# Fitting a minibinder to a Bacillaceae toxin

The binder covers a stretch of β-strands on a Bacillaceae toxin, together with the loops around them. The strands offer largely nonpolar side chains, while the loops present a proline and phenylalanine patch, exposed backbone and scattered charges. Against this surface lies a 63-residue minibinder with three helices and an acidic tail.

Target sequence: MASKEQVESKLAIIKSCISRGSDYFTFLSNRPDNRQTLHDLGFKLWDAKQIILQLDVSDYYEGPEPNESPNVPAAFANSEMWMFGKEVEGLVTFEVYIKFSFIETAEGPVTCCVSFHKAKEKIVYPFK

Starting binder: SEEEAREIAKEMYSEVLKLLNERAAQGIKAPAKLKRIFLLLADFLEDDEEVVLDLFDGDDDDR

Structures and outcomes alike are computed rather than measured, with each effect drawn from a comparison of predicted interfaces. Every step makes several substitutions in the incumbent, the best design so far, and the outcome belongs to the whole group. Substitutions always refer to the binder.

## 1. A32F, L40G, L55V and D62S

Together, A32F, L40G, L55V and D62S are predicted to be severely damaging. The variant cannot be placed reliably, so only the old contacts offer clues. In helix 2, binder Ala32 nestles against target Tyr24 and Thr105, where phenylalanine may not fit, and glycine at position 40 could loosen the same helix. The starting design remains the incumbent.

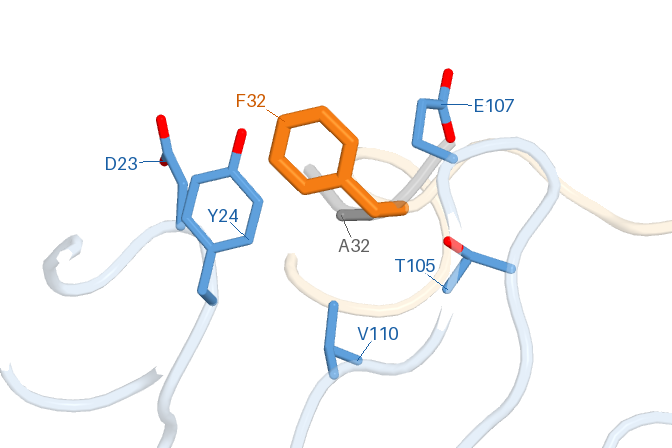
A32F beside target Tyr24, Thr105 and Glu107, with the old side chain gray, the new one orange and target residues blue. Here and below, any dashes link polar atoms that lie close in one sampled model; the text counts only contacts that most of the models share.

## 2. K35I and F44L

Predicted affinity is higher with K35I and F44L, both in helix 2. Binder Lys35 hydrogen-bonds to the backbone of target Ala75 and Glu104. Isoleucine gives up those bonds and rests against target Phe76, Ile103 and Thr105, a mostly nonpolar patch that plausibly prefers an uncharged neighbor. Position 44 only grazes target Asn30 before and after. Both substitutions are carried forward.

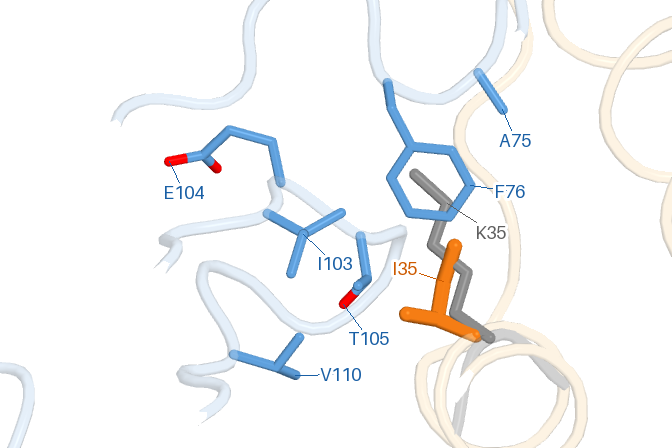
K35I among target Phe76, Ile103, Glu104 and Thr105.

## 3. L17F, L20Q, L55E and R63K

The set L17F, L20Q, L55E and R63K lowers predicted affinity and is dropped. Binder Leu20 in helix 1 and Leu55 in helix 3 both touch target Phe76, whereas their polar replacements contact other loop residues. Uncovering that ring may outweigh the wider reach of binder Phe17. At the tail's end, Lys63 loses a hydrogen bond to target Tyr61 but pairs with target Glu121.

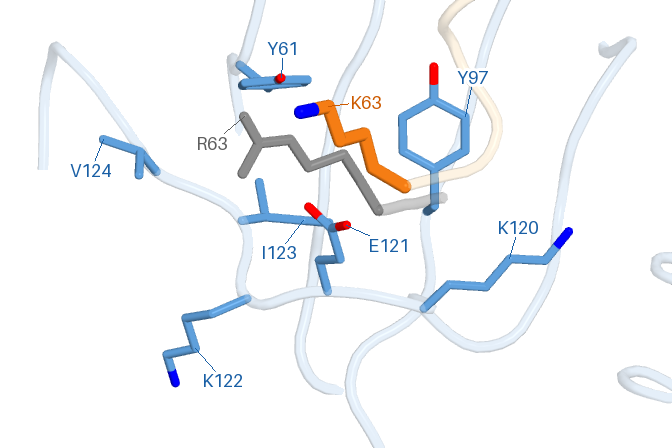
R63K near target Tyr61, Tyr97, Lys120 and Glu121.

## 4. L17N and D43Y

Combining L17N with D43Y is predicted to be damaging. Binder Asp43, in helix 2, hydrogen-bonds to the backbone of target Ser29 and Asn30; tyrosine bonds to Ser29 but loses that backbone grip. Binder Asn17 still meets target Pro73, although an amide is a poorer match than leucine for a nonpolar ring. Either change could be responsible, and neither is kept.

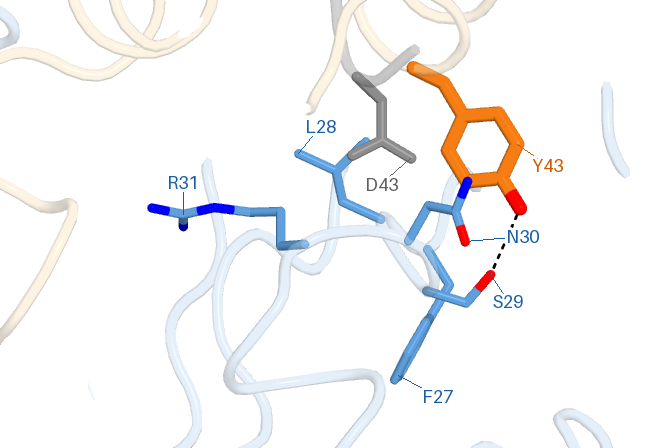
D43Y alongside target Leu28, Ser29 and Asn30.

## 5. A32S, K33H, L39F and G58W

With A32S, K33H, L39F and G58W, predicted affinity is lower, and the incumbent stands. Binder Ser32 adds a hydrogen bond to target Glu107, binder Phe39 reaches target Phe76, and binder Trp58 finds target Arg31 and Val114. However, binder His33 lacks lysine's salt bridge to target Asp23, and binder Arg36 loses its bonds to target Phe25 and Thr26. Added contacts need not make a better interface.

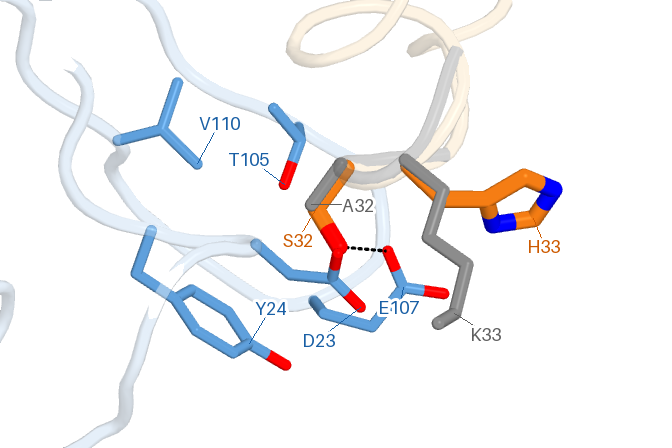
A32S and K33H with target Asp23, Tyr24, Thr105 and Glu107.

## 6. N21V, K29N, L53Y and L55Y

As a group, N21V, K29N, L53Y and L55Y are predicted to be damaging and are discarded. Binder Asn21, in helix 1, hydrogen-bonds to the backbone of target Ala74, which a valine side chain cannot do. That loss may matter, since the other positions stay engaged: binder Asn29 lies against target Glu104 and Thr105, and the new tyrosines meet target Pro73 and Phe76.

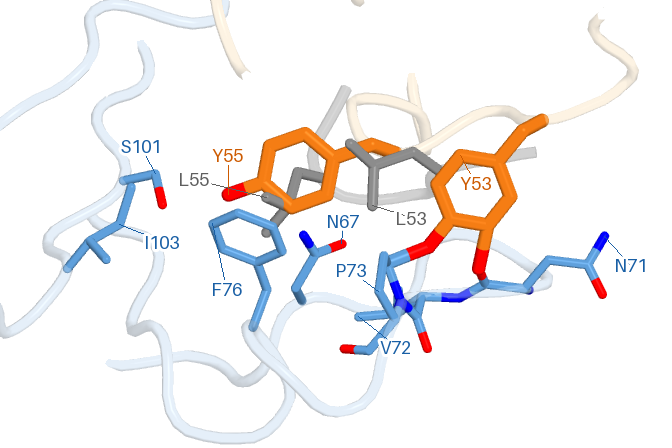
L55Y and L53Y near target Asn67, Pro73 and Phe76.

## 7. A24L and E46D

A24L and E46D are predicted to be tolerated. In helix 1, Leu24 keeps alanine's contact with target Ala74 but not with Ala75. In helix 2, Asp46 preserves both the packing and the salt bridge with target Arg31, whose flexible side chain can presumably accommodate a shorter acid. Without a gain, the incumbent stays.

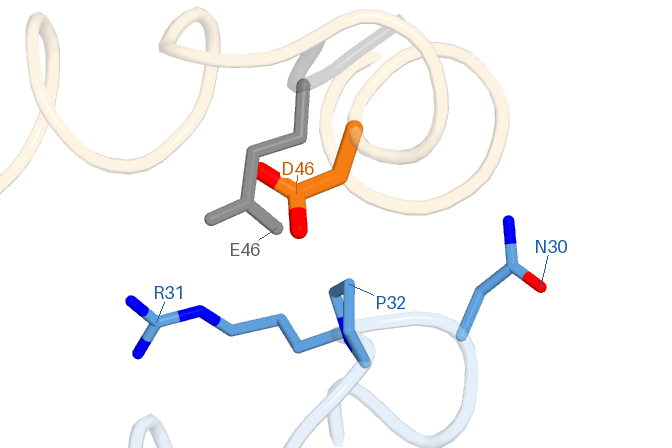
E46D beside target Asn30, Arg31 and Pro32.

## 8. L55W and R63Q

Predicted affinity is essentially unchanged by L55W and R63Q, so neither is adopted. Binder Trp55 spreads beyond target Phe76 onto Asn71, Val72 and Pro73 of the same loop. Binder Gln63 sheds arginine's hydrogen bonds and retains only target Tyr97. A gain may offset a loss, or both changes may matter little.

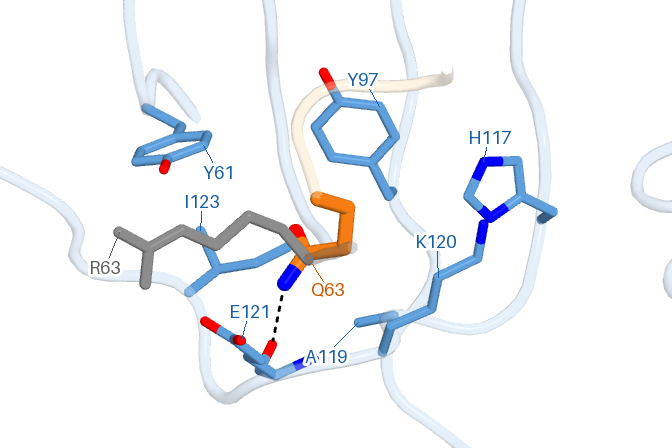
R63Q with target Tyr61, Tyr97, Lys120 and Ile123.

## 9. L39I and D43Y

The helix 2 pair L39I and D43Y is predicted to be tolerated, leaving the incumbent in place. Position 39 shifts from target Thr26 and Cys112 to target Phe76. Binder Tyr43 forfeits aspartate's backbone bonds but lies against target Leu28 and Arg31. This casts suspicion on L17N in step 4, although the tyrosine sits differently here and isoleucine might be compensating.

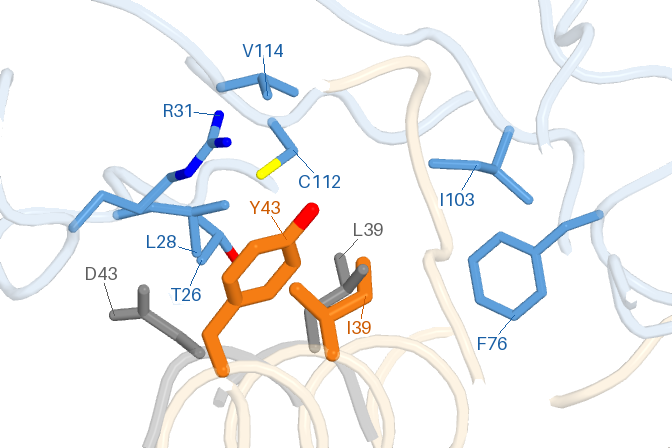
D43Y and L39I among target Thr26, Leu28, Arg31 and Phe76.

## 10. P31D and D43G

Lower predicted affinity follows P31D and D43G, and both are rejected. In the loop before helix 2, proline only brushes the target, while aspartate brings a negative charge close to target Glu107. Binder Gly43 has no side chain to bond with target Ser29 and Asn30 or to cover target Leu28. Repulsion, lost contact and a floppier backbone are all plausible causes.

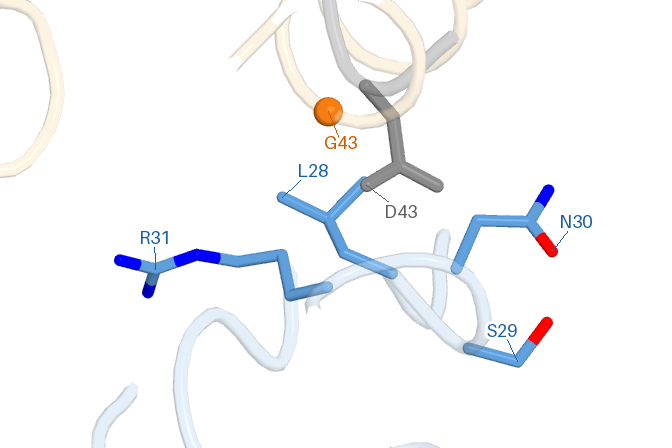
D43G opposite target Leu28, Ser29, Asn30 and Arg31.

## 11. K33R and D54N

K33R with D54N leaves predicted affinity about level. Binder Arg33 maintains the salt bridge to target Asp23, suggesting that either positive side chain serves. In helix 3, Asn54 loses aspartate's hydrogen bond to target Ser69. Binder Arg36 also releases target Phe25 and Thr26, so that loss alone is unlikely to explain step 5. The incumbent is retained.

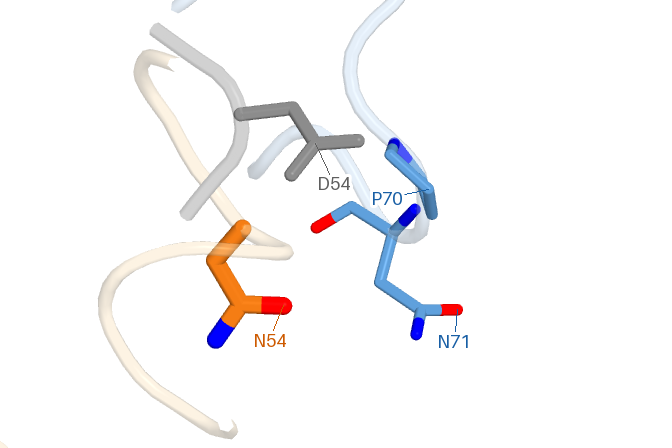
D54N near target Pro70 and Asn71, with the old binder laid onto the new pose.

## 12. E46D and R63K

Making E46D and R63K together is predicted to be tolerated, and nothing is carried forward. Both conserve charge. Binder Asp46 again pairs with target Arg31, while binder Lys63 stays against target Tyr61 and Tyr97 and trades side-chain hydrogen bonds for a salt bridge to target Glu121. The decline in step 3 therefore probably comes from its other substitutions.

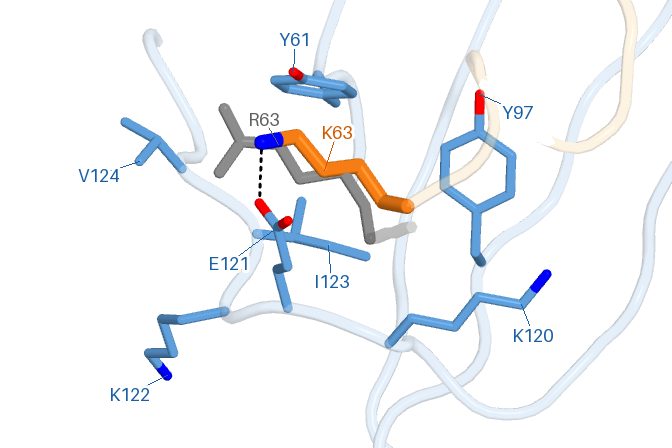
R63K beside target Tyr61, Tyr97, Glu121 and Lys122.

## 13. R36Y and D61W

After R36Y and D61W, predicted affinity is much the same, so the incumbent holds. In helix 2, Tyr36 keeps arginine's packing against target Ser22 and Asp23 but none of its hydrogen bonds. The previously unengaged tail position 61 gains a backbone bond to target Lys120. Arginine's network seems dispensable, unless the tail makes up for it.

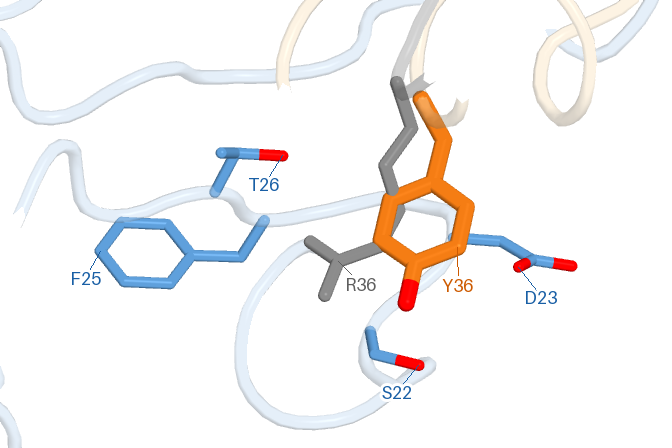
R36Y with target Ser22, Asp23, Phe25 and Thr26.

## 14. P31Y and D62H

The substitutions P31Y and D62H are predicted to be tolerated but are not kept. Binder Tyr31 settles against target Ala106 and Glu107, which proline hardly reaches, without the like charge introduced in step 10. Binder His62 remains as peripheral to target Lys120 and Glu121 as the aspartate it replaces.

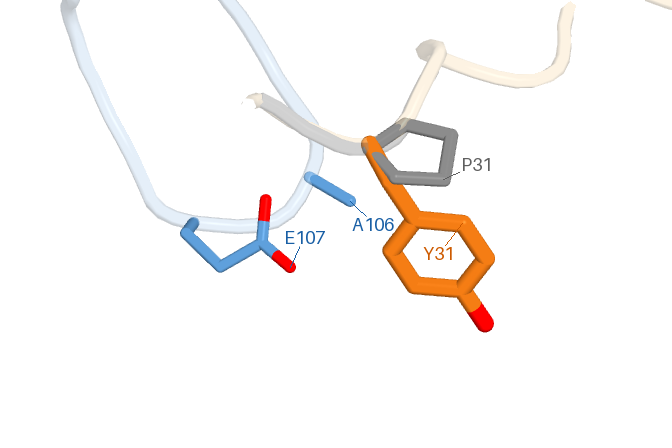
P31Y next to target Ala106 and Glu107.

## 15. D43N and E46A

D43N and E46A are predicted to be strongly advantageous, giving a new incumbent. Binder Asn43 keeps the bonds to the backbone of target Ser29 and Asn30 and adds further hydrogen bonds to both residues. Binder Ala46 sits against target Asn30 and Arg31, while binder Glu49 takes over the salt bridge to that arginine. The backbone of binder Leu44 also bonds to target Asn30. Less bulk and charge may let helix 2 seat more closely against this loop, though neither substitution is tested alone.

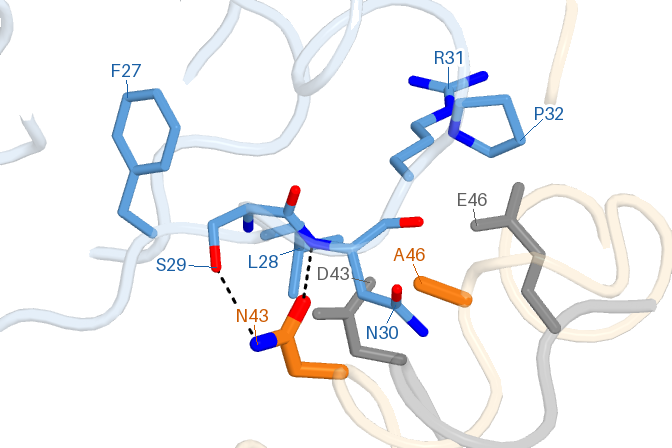
D43N and E46A along target Leu28, Ser29, Asn30 and Arg31.

## 16. N43D, L44F, D54N and D57G

Predicted affinity is higher with N43D, L44F, D54N and D57G, and all four are carried forward. The restored binder Asp43 still grips target Ser29 and Asn30, so asparagine appears unnecessary there. Binder Phe44 and Asn54 keep existing backbone bonds to target Asn30 and Asn67, respectively. Binder Gly57 gains a backbone bond to target Lys99, perhaps because glycine lets the tail turn toward that strand.

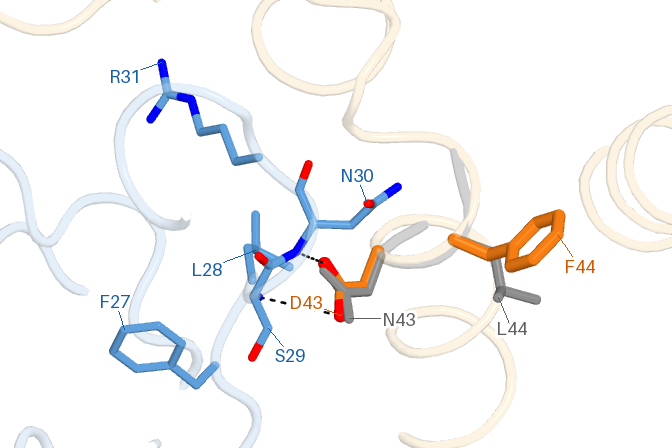
N43D and L44F facing target Leu28, Ser29 and Asn30.

## 17. L17A and N21T

In helix 1, L17A and N21T are predicted to be damaging. Binder Leu17 covers target Pro73 and Phe76, whereas alanine scarcely reaches the proline. Binder Thr21 loses asparagine's bonds to the backbone of target Ala74 and Ala75. Both replacements seem too short to hold this loop, and the incumbent is unchanged.

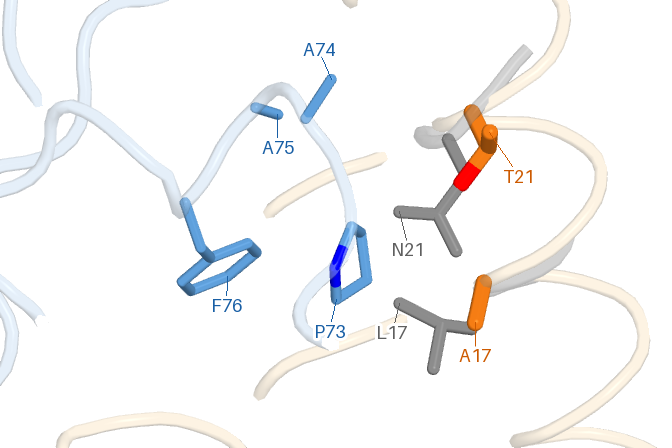
N21T and L17A beside target Pro73, Ala74, Ala75 and Phe76.

## 18. L40K and D59A

L40K and D59A have little effect on predicted affinity and are left out. Position 40 in helix 2 has no stable target partner in either form. Binder Asp59, in the tail, forms salt bridges with target Arg31 and Lys99 and hydrogen bonds with target Ser115 and His117, all of which alanine loses. The contacts do not explain why this costs so little.

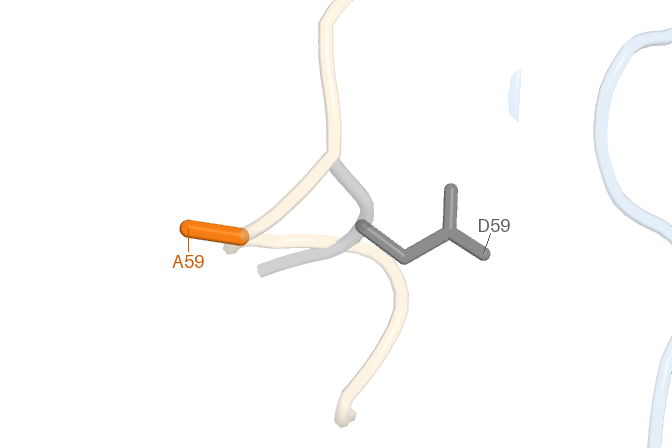
D59A with the old binder laid onto the new pose and no target residue close enough to draw.

## What this target wants from a binder

The best design overall comes from step 16, with far higher predicted affinity than the start. Its net substitutions are K35I, F44 retained after a detour through leucine, E46A, D54N and D57G; position 43 likewise returns to its original residue.

Final binder: SEEEAREIAKEMYSEVLKLLNERAAQGIKAPAKLIRIFLLLADFLADDEEVVLNLFGGDDDDR

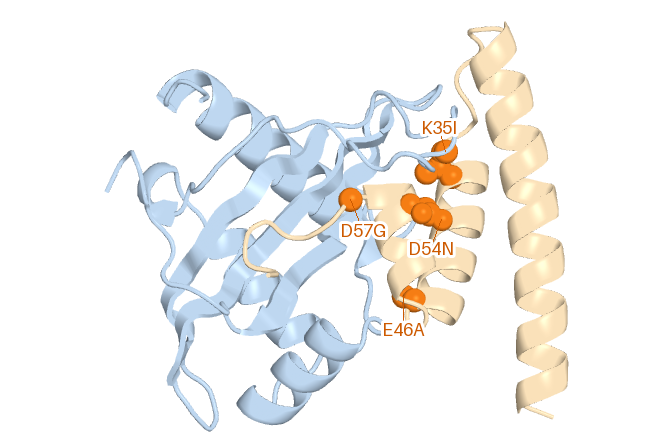
The final complex, with the target pale blue, the binder pale orange and side chains that differ from the start as orange spheres.

The predictions favor a nonpolar center. Binder Ile35 lies on target Ile103, Thr105 and Val110, while binder Leu17 and Leu55 cover target Pro73 and Phe76. Binder Phe56, never varied, spans target Leu28, Phe76, Met81 and Val114.

Around this center, they favor side chains that bond to exposed target backbone: asparagine at binder position 21 for target Ala74 and Ala75, and aspartate or asparagine at 43 for target Ser29 and Asn30. They also favor a small residue at 46, with binder Glu49 pairing with target Arg31, a positive residue at 33 opposite target Asp23, and glycine at 57. The tail beyond appears forgiving at positions 59 and 61 to 63.

The changes to avoid, each inferred from combined substitutions, are polar or shortened replacements for the leucines facing target Pro73 and Phe76, loss of the amide at 21, bulk at 32, glycine within helix 2, and negative charge beside target Glu107.